The target is a heavy metal-binding domain-containing protein from Betaproteobacteria.

Target sequence: MLLITTPALPEGLVVKKAWSLVSVTQAIQISRKTVAQSLGGLFTGTNDRDEFKEALRDLAAKAPAQANAITGIQSSSTSQQFANGTFLYLTLIGTPVFYEERKE

Starting antibody Fv, numbered sequentially along each chain: VH: EVQLVESGGGLIQPGGSLRLSCSASEFLIFTYAMTWVRQAPGKGLEWVSIIEFFGFTSYADSVKGRFSISRDDSRNTLYLQMNSLRAEDTAVYYCARAKEIFKPGDYSATIEIWGQGTMVTVSS VL: QSALTQPPSASGSPGQSVTISCTGTRSDTKILDYVSWYQQHPGKAPKLIISEVSKRPSGVPARFSGSKSGNRASLTVSGLQTEDEADYYCSSFIKSLDQLVFGTGTKVTVL

Modelled complex:
């Protein structure tokens, strides 16, 4: 399945069908690191990327079986501190589509 | 037809480096997971590395830190950079296309299409 | 040690059935939920024969079937033919490691 942040497909691919957006939110427990260090790691790749990869896998799992791509993927994050630790909430959204290669 | 063609195999001394290439035809490699699998002479299949969606990579423990999987989407080509080669890396190396399986809270991959392989011999 | 264990060999006469097991560890009850099976003739690349436990790709003869119970998957070749003499491998993706793994392999001999 093709996962992209742009609303448009790469050249040579044509959207044939689109569905309503799909979304996922994951809560990621941050150990003793600061929120800034943890956010920096998620976006720079110095943090455990398994949580971001798992969120993308879960987003893909919400797509209809006929979909072969999710376009316009956007992410947002926020943090909340509780007595038992700090949690980062990662939300992904995107639009499932079915695409084909353009014919001449 | 859908095809995978490996190249870049050969004879190399221990400690040397080699880059394998895999050209794909009739499909776009960035729309699939792509993997390398090797087979030593007379031995079983051993998974080497995978590149998943968004370019996430994973490696067998036996090659971590020495091998690097990559792709060039504009050339529709998969690569395996092999460094610090050892005699036990002697094998036929297969390029393969995998189908990813996405389920709630789960994930898997199944190899559907294999190349014909390229031989790498690591010997003094 | 491989996470997937197969018997090293199996044999049968033409027309008989041969069953090959693929055993995962007890601690990973999901390791075989999407197991695949590959056939390899000498000097050739492997070929997918079963995916997702029991799905047979187009072009694979109906005499090949797959099943799973617990941490054990099985490939059955019914009506054994001489061209079925090959090496057979099971394979799974281990999500906790983000690694593919192959079973130890089974050489099937047609007597």
């Amino acid at each position: 399945m093709l996962l992209i942040t742009t609303p448009a497909l790469p050249e040579g691919l044509v959207v044939k069908k689109a569905w309503s957006l799909v979304s996922v939110t994951q809560a990621i427990q941050i150990s003793r690191k600061t929120v800034a260090q943890s956010l920096g790691g998620l976006f720079t790749g110095t943090n455990d990327r398994d949580e971001f990869k798992e969120a993308l896998r879960d987003l893909a799992a919400k797509a209809p079986a006929q979909a072969n791509a999710i376009t316009g993927i956007q992410s947002s994050s926020t943090s909340q501190q509780f007595a038992n630790g700090t949690f980062l909430y990662l939300t992904l959204i995107g639009t499932p589509v079915f695409y084909e290669e353009r014919k001449e | 037809e859908v095809q995978l063609v490996e190249s870049g195999g050969g004879l190399i001394q221990p400690g040397g480096s080699l880059r394998l290439s895999c050209s794909a035809s009739e499909f776009l490699i960035f729309t699939y997971a792509m993997t390398w699998v090797r087979q030593a002479p007379g031995k079983g299949l051993e998974w080497v590395s995978i590149i998943e969606f968004f370019g996430f990579t994973s490696y067998a423990d036996s090659v971590k830190g020495r091998f690097s999987i990559s792709r060039d989407d504009s050339r529709n080509t998969l690569y395996l950079q092999m460094n610090s080669l050892r005699a036990e890396d002697t094998a036929v190396y297969y390029c393969a296309r995998a189908k990813e399986i996405f389920k709630p809270g789960d994930y898997s991959a199944t190899i559907e299409i294999w190349g014909q392989g390229t031989m790498v011999t690591v010997s003094s | 040690q491989s996470a997937l264990t197969q018997p090293p060999s199996a044999s049968g006469s033409p027309g008989q059935s041969v069953t090959i097991s693929c055993t995962g560890t007890r601690s990973d009850t999901k390791i075989l939920d999407y197991v695949s099976w590959y056939q390899q003739h000498p000097g050739k690349a492997p070929k997918l024969i079963i995916s997702e436990v029991s799905k047979r790709p187009s072009g694979v003869p109906a005499r090949f079937s797959g099943s799973k119970s617990g941490n054990r998957a099985s490939l059955t070749v019914s009506g054994l033919q001489t061209e079925d003499e090959a090496d057979y491998y099971c394979s799974s993706f281990i999500k906790s490691l983000d690694q593919l793994v192959f079973g130890t392999g089974t050489k099937v001999t047609v007597l």

Every structure and binding outcome here is computed, and none comes from an experiment.

## Candidate 1

We begin with tyrosine in place of VH Phe53 and tryptophan in place of both VH Phe56 and VL Asp98. Between them, the phenylalanines cover target Leu3, Lys53, Leu56 and Arg57, while the aspartate forms salt bridges with Lys53 and Arg57.

Per the model, these changes probably impair recognition severely, so the starting design remains the current lead. No reliable complex emerges. Lost charge pairing and added bulk are both plausible causes.

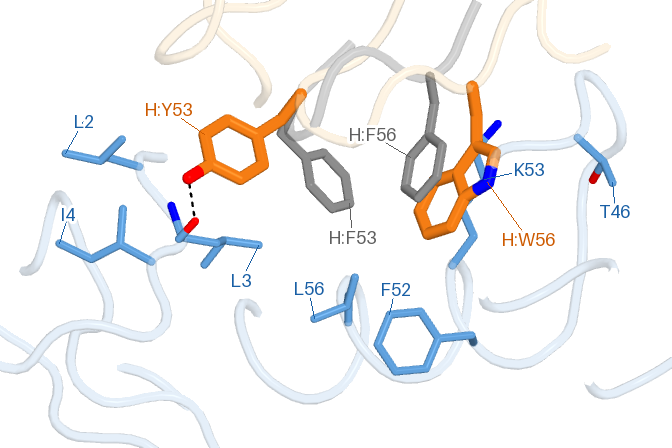
Tyrosine at VH 53 and tryptophan at VH 56 near target Leu3, Lys53 and Leu56, with old side chains gray, new ones orange and target residues blue. Only one of the repeated predictions is pictured each time, with dashes for its possible hydrogen bonds; the text counts only contacts that most of the models share.

## Candidate 2

Tyrosine in place of VH Phe53 now comes with leucine in place of both VH Phe54 and VL Asp98. Both rings rest on target Leu56, and the aspartate pairs with the basic residues nearby.

This combination in the binding loops is predicted to strongly disfavor binding, and is dropped. The model cannot place the antibody with confidence. Leucine cannot form the aspartate's salt bridges, which may matter, though the VH changes could share the blame.

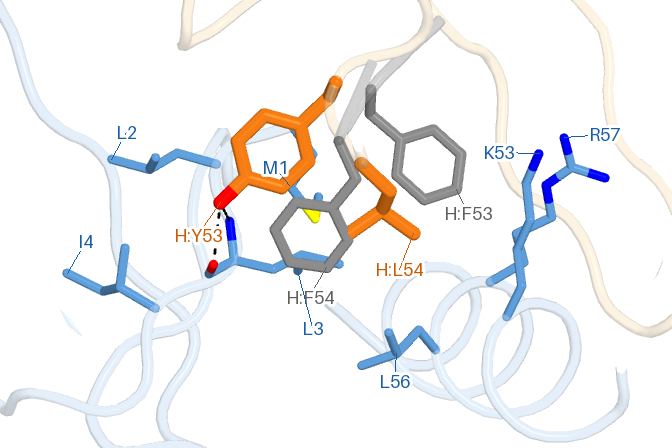
Tyrosine at VH 53 and leucine at VH 54, with target Leu3, Leu56 and Arg57.

## Candidate 3

The only change is leucine in place of VH Phe102, whose ring lies against target Met1, Arg57, Ala60 and Ala61.

Looking at this change, the predicted verdict is unfavorable, and phenylalanine stays. Leucine reaches only the alanines. Elsewhere, VH Phe53 shifts from target Leu56 and Arg57 to Met1, and VH Phe54 picks up Lys53 and Arg57. A broad, flat ring apparently spans this patch better than a shorter, branched side chain.

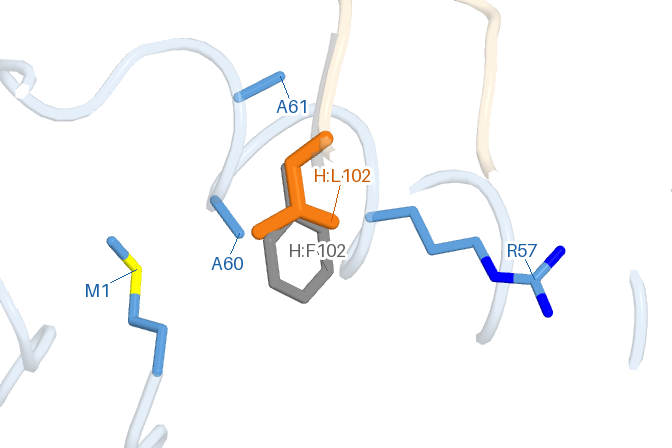
Leucine in place of VH Phe102, with target Met1, Arg57, Ala60 and Ala61.

## Candidate 4

Here we have arginine in place of VH Glu100, tyrosine in place of VH Phe102 and leucine in place of VL Asp98. The glutamate only grazes target Met1, while the other two both engage target Arg57.

The computed verdict is a large loss, and the current lead stands. There is no dependable structure to inspect, but removing two acids and adding a base probably suits the target's Lys53 and Arg57 poorly.

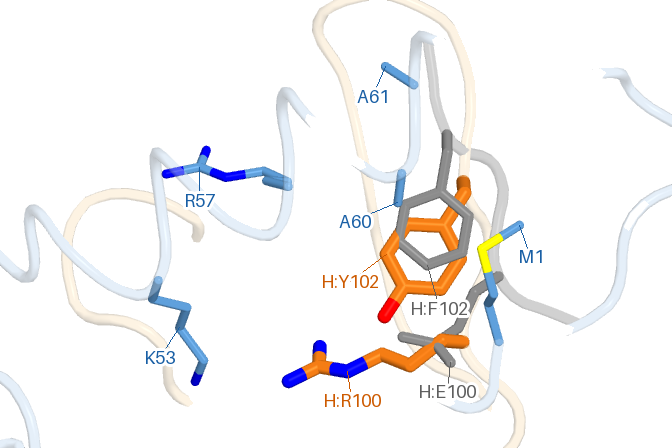
Arginine at VH 100 and tyrosine at VH 102, with target Met1, Arg57 and Ala61.

## Candidate 5

This candidate carries valine in place of VH Phe54, arginine in place of VL Lys95 and serine in place of VL Asp98. The phenylalanine touches target Leu56, the lysine pairs with target Glu54, and the aspartate bridges Lys53 and Arg57.

The model suggests that recognition is greatly impaired, so nothing is kept. The binding geometry is uncertain. Arginine preserves the lysine's charge, making the missing acid or ring the likelier cause.

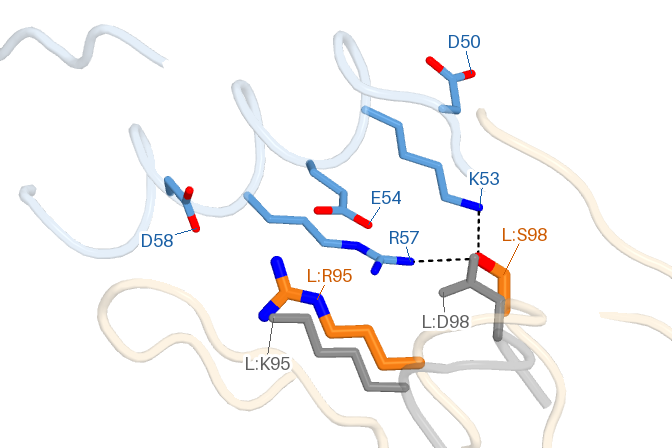
Arginine at VL 95 and serine at VL 98, with target Lys53, Glu54 and Arg57.

## Candidate 6

VH receives tyrosine in place of Phe30, isoleucine in place of Phe53 and phenylalanine in place of Tyr107. On the target, the first contacts Leu2 and Pro10, the second Leu3, Leu56 and Arg57, and the third Arg57.

These changes in the binding region have a neutral influence on predicted binding and are not adopted. The new rings keep the old partners, so the hydroxyl of VH Tyr107 looks dispensable. Isoleucine meets target Met1 instead, suggesting some latitude for hydrophobic residues at VH 53.

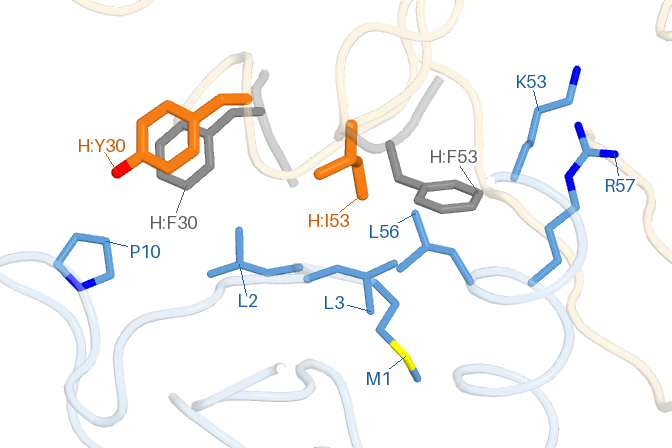
Tyrosine at VH 30 and isoleucine at VH 53, with target Met1, Leu2, Leu3 and Pro10.

## Candidate 7

Next come proline in place of VH Phe102, glutamate in place of VH Tyr107 and tryptophan in place of VL Phe93. Both VH rings press against target Arg57, which the VL ring merely brushes.

For this set, the modelled verdict is strongly unfavorable, and the current lead is unchanged. No convincing complex forms. Aromatic faces pack well against arginine, and losing two probably costs more than a new acid repays. Proline may also distort the loop.

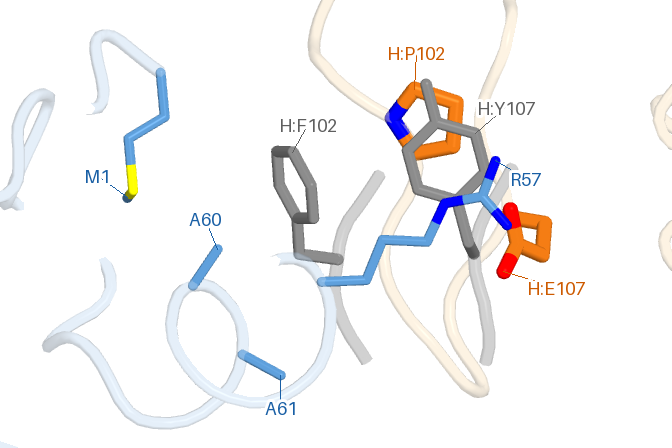
Proline at VH 102 and glutamate at VH 107, laid onto the earlier pose beside target Met1, Arg57, Ala60 and Ala61.

## Candidate 8

We put methionine in place of VH Phe54, tyrosine in place of VH Phe56 and isoleucine in place of VL Lys95. Both rings contact target Leu56, Phe56 also meets Lys53, and the VL lysine pairs with target Glu54.

Predicted verdict: neutral, so the starting design continues. Methionine settles on target Leu3, tyrosine keeps the old ring's contacts, and isoleucine skims Arg57. VH Glu52 gains a salt bridge to target Lys53. The bridge from VL Lys95 appears expendable, at least in this company.

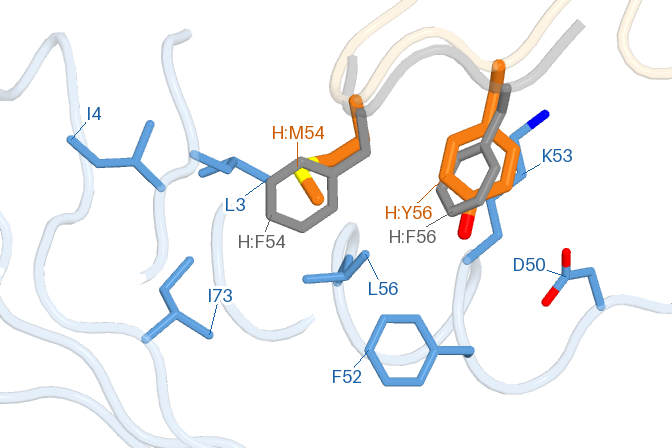
Methionine at VH 54 and tyrosine at VH 56, with target Leu3, Lys53 and Leu56.

## Candidate 9

VH takes aspartate in place of Gly55, tyrosine in place of Phe102 and isoleucine in place of Pro104. The glycine has no lasting contact, the ring covers target Met1, Arg57, Ala60 and Ala61, and the proline just reaches Ala61.

Per the model, these changes probably enhance recognition, and all three enter the current lead. Aspartate finds no partner, tyrosine retains the ring's contacts, and isoleucine lies against target Ala61 and Lys62. New hydrogen bonds join VH Glu100 to the target's Met1 backbone, and the VH Gly105 backbone to target Asp58. Fuller coverage of the helix may explain the gain, though no change is tested alone.

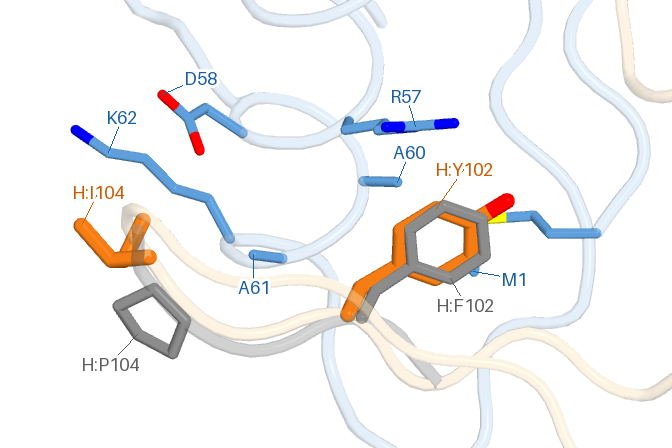
Tyrosine at VH 102 and isoleucine at VH 104, with target Arg57, Asp58, Ala61 and Lys62.

## Candidate 10

VH now has arginine in place of Glu52 and serine in place of both Phe53 and Asp55. The glutamate pairs with target Arg57, the ring covers Leu3, Lys53, Leu56 and Arg57, and the aspartate has no steady partner.

Altering this binding loop so is expected to disfavor binding heavily, and the candidate is discarded. The new arginine sits near target Lys53 and Arg57, where repulsion is likely. VH Ser53 hydrogen-bonds to the target's Met1 backbone but supplies none of the ring's packing, and VH Glu100 loses its bond there.

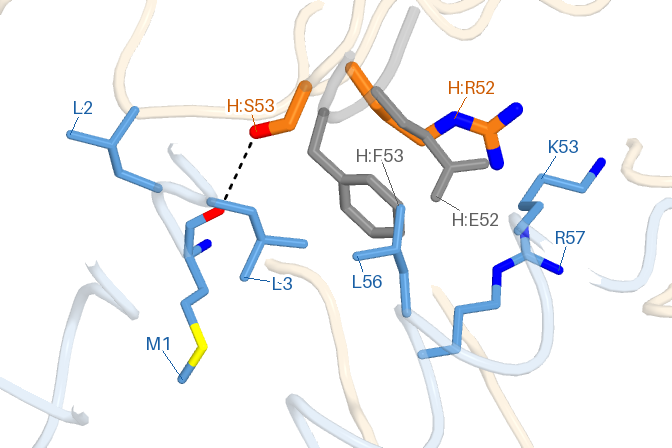
Arginine at VH 52 and serine at VH 53, with target Met1, Lys53 and Arg57.

## Candidate 11

The single change is glutamate in place of VL Lys30, which makes no consistent contact with the target.

Looking at this charge reversal, the predicted verdict is neutral, and lysine is retained. Glutamate finds no partner either, so the position is probably too remote for its charge to matter.

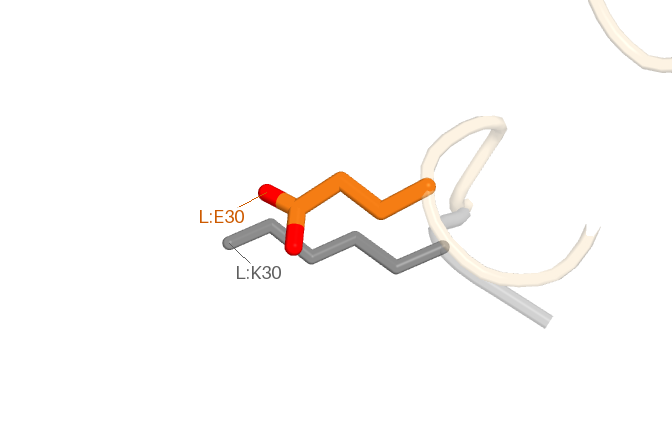
Glutamate in place of VL Lys30, with no target residue near enough to draw.

## Candidate 12

This set has valine in place of VH Tyr102, aspartate in place of VH Tyr107 and isoleucine in place of VL Asp98. All three original residues converge on target Arg57.

The computed result is a large loss, leaving the current lead as it is. The new contacts cannot be read reliably, but stripping both rings and a salt bridge from that arginine plausibly dismantles the center of the interface.

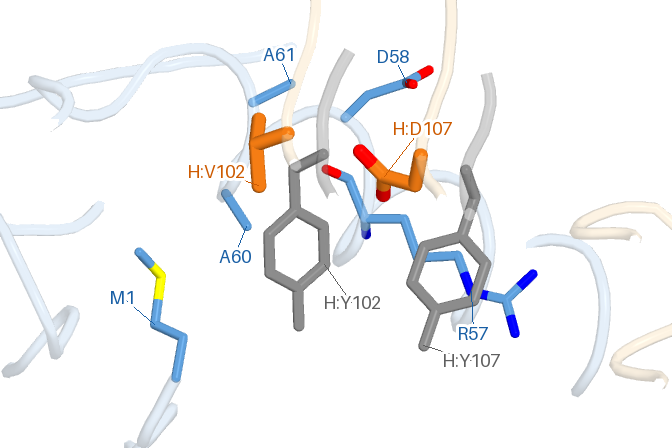
Valine at VH 102 and aspartate at VH 107, superimposed on the earlier pose with target Arg57, Asp58 and Ala61.

## Candidate 13

Phenylalanine returns in place of VH Tyr102, which contacts target Met1, Arg57, Ala60 and Ala61.

According to the model, this probably leaves recognition intact, and the current lead keeps tyrosine. Phenylalanine touches the same residues, so the ring seems to matter more than the hydroxyl. The gain in candidate 9 therefore probably owes more to VH Ile104, VH Asp55 or both.

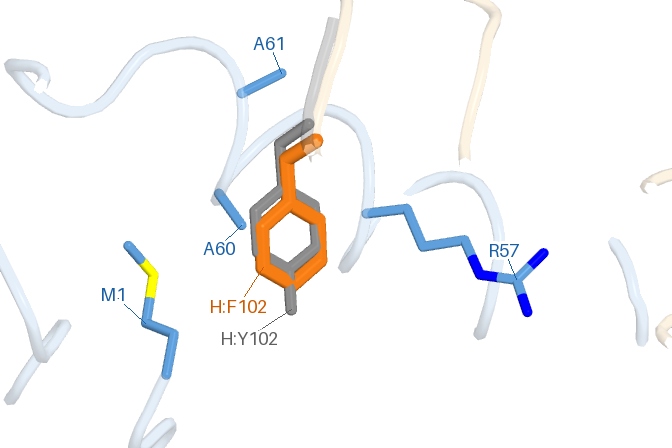
Phenylalanine in place of VH Tyr102, with target Met1, Arg57, Ala60 and Ala61.

## Candidate 14

We try tyrosine in place of VH Phe53, asparagine in place of VH Tyr107 and methionine in place of VL Asp98. Each original residue contacts target Arg57, and the phenylalanine and aspartate also reach Lys53.

Within the binding region, these changes are predicted to disfavor binding sharply, and none is carried forward. The model settles on no trustworthy arrangement. As in every earlier candidate lacking VL Asp98, the missing salt bridges are a likely contributor.

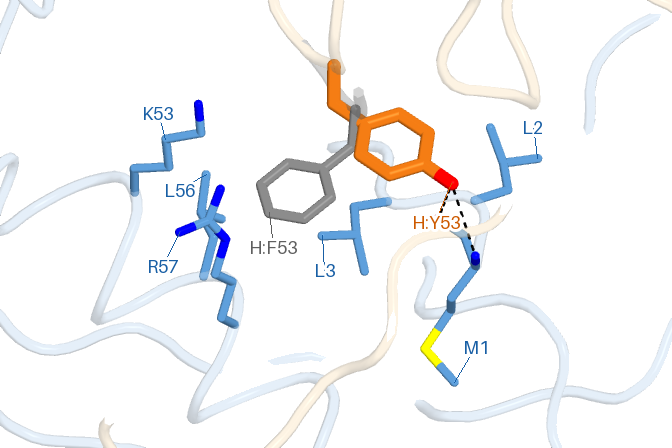
Tyrosine in place of VH Phe53, with target Leu3, Lys53, Leu56 and Arg57.

## Candidate 15

This candidate has only methionine in place of VH Phe30, whose ring rests on target Leu2 and Pro10.

Here the predicted verdict is favorable, and methionine joins the current lead. It keeps only the Leu2 contact, but VH Thr31 gains a backbone-to-backbone hydrogen bond with target Met1, VH Leu28 meets target Glu101, and VH Glu52 adds a salt bridge to target Lys53. A slimmer, flexible side chain may let the surrounding loops seat more closely.

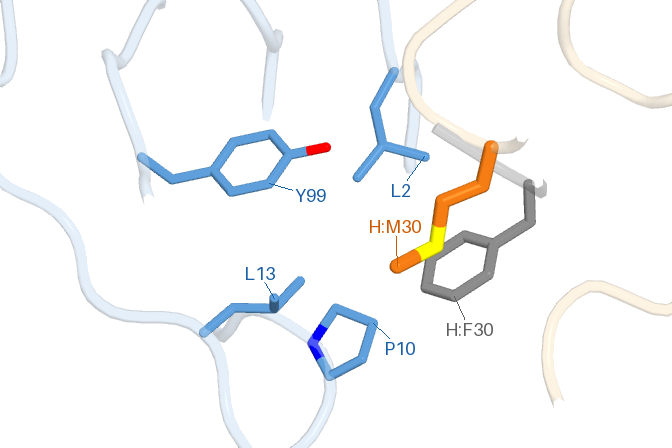
Methionine in place of VH Phe30, with target Leu2, Pro10, Leu13 and Tyr99.

## Candidate 16

VL receives glutamate in place of Lys30, proline in place of Ser96 and phenylalanine in place of Leu100. None of the originals touches the target steadily.

Modelled verdict: neutral, and the changes are set aside. The new residues also stay out of contact. VH Tyr107 gains a hydrogen bond to target Arg57, while its loop loses contacts with target Met1 and Asp58, so these indirect effects may cancel.

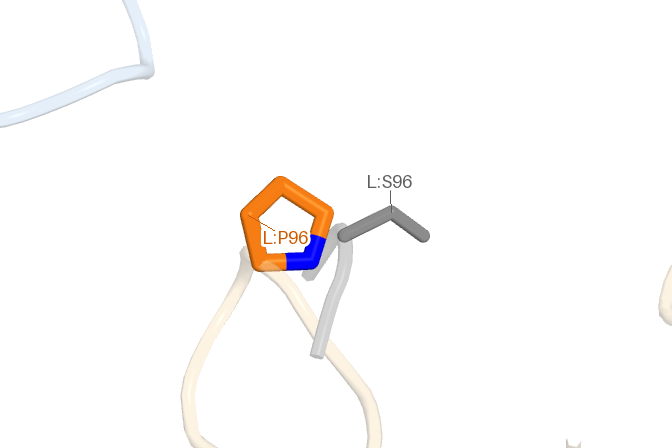
Proline in place of VL Ser96, with no target residue close enough to show.

## Candidate 17

In VL we put proline in place of Val35, leucine in place of Lys95 and proline in place of Ser96. None holds a stable contact in the current lead, including the lysine that once paired with target Glu54.

Per the model, the trio probably enhances recognition, and this becomes the current lead. Leucine lightly touches target Arg57, VL Pro96 grazes target Asp48, and VL Pro35 has no steady contact. Such faint contacts do not explain the gain. Stiffer loops or less positive charge near Arg57 are possibilities.

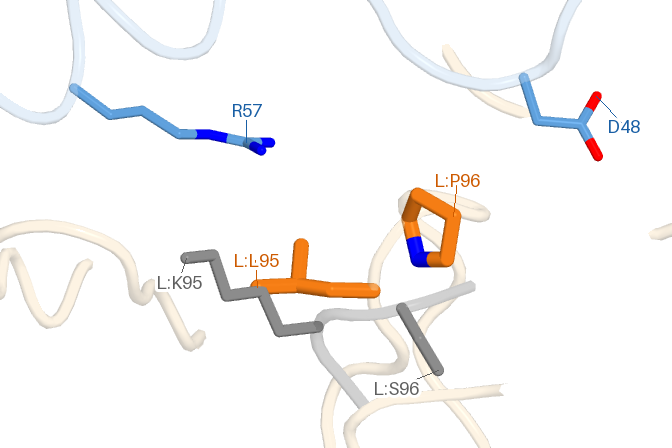
Leucine at VL 95 and proline at VL 96, with target Asp48 and Arg57.

## Candidate 18

The change is glutamine in place of VH Ile104, which by now lies against target Asp58, Ala61 and Lys62.

This change in the binding loop has a neutral influence on predicted binding, so isoleucine stays. Glutamine only brushes the same residues, suggesting that close hydrophobic packing here is optional.

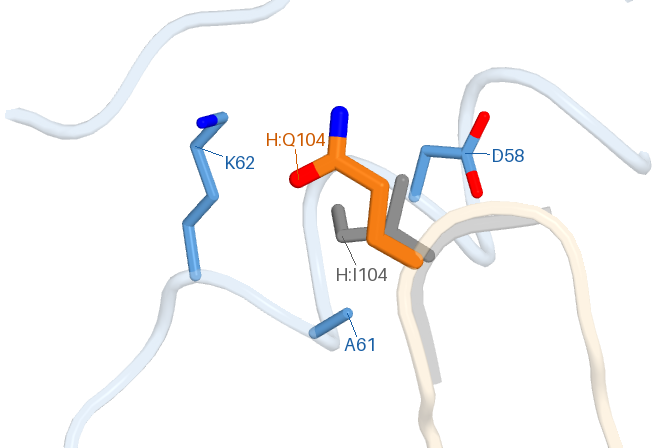
Glutamine in place of VH Ile104, with target Asp58, Ala61 and Lys62.

## What the predictions favor

The best design is candidate 17, predicted to bind far better than the start and modelled with a confident interface. It carries VH Met30, Asp55, Tyr102 and Ile104, together with VL Pro35, Leu95 and Pro96.

Final sequence: VH: EVQLVESGGGLIQPGGSLRLSCSASEFLIMTYAMTWVRQAPGKGLEWVSIIEFFDFTSYADSVKGRFSISRDDSRNTLYLQMNSLRAEDTAVYYCARAKEIYKIGDYSATIEIWGQGTMVTVSS VL: QSALTQPPSASGSPGQSVTISCTGTRSDTKILDYPSWYQQHPGKAPKLIISEVSKRPSGVPARFSGSKSGNRASLTVSGLQTEDEADYYCSSFILPLDQLVFGTGTKVTVL

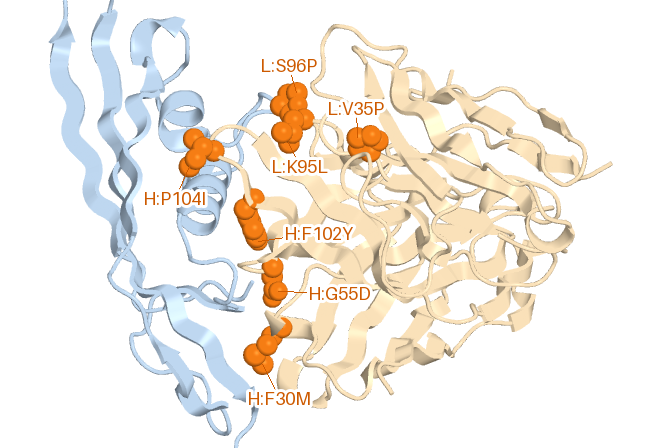
The whole final complex, with the target pale blue, the binder pale orange and side chains that differ from the start as orange spheres.

The predictions favor surrounding the target's helical Lys53 and Arg57 with acids and rings. VH Glu52 and VL Asp98 each form salt bridges with both. VH 102 does best with phenylalanine or tyrosine spanning target Met1, Arg57, Ala60 and Ala61, and either ring appears to serve at VH 107. VH Phe53, Phe54 and Phe56 cover the patch around target Leu3 and Leu56, where isoleucine, methionine and tyrosine, respectively, are tolerated in combinations.

At the target's N-terminus, the model prefers methionine to phenylalanine at VH 30, with VH Thr31 and Glu100 hydrogen-bonding to the Met1 backbone. VH 104 accepts isoleucine or glutamine, and VL 95 needs no positive charge.

The predictions argue against replacing the ring at VH 102, which hurts even as a lone change to leucine. They also argue against removing the acid at VL 98, putting a positive charge at VH 52 or losing the ring at VH 107, although each of those warnings rests on candidates with several changes at once.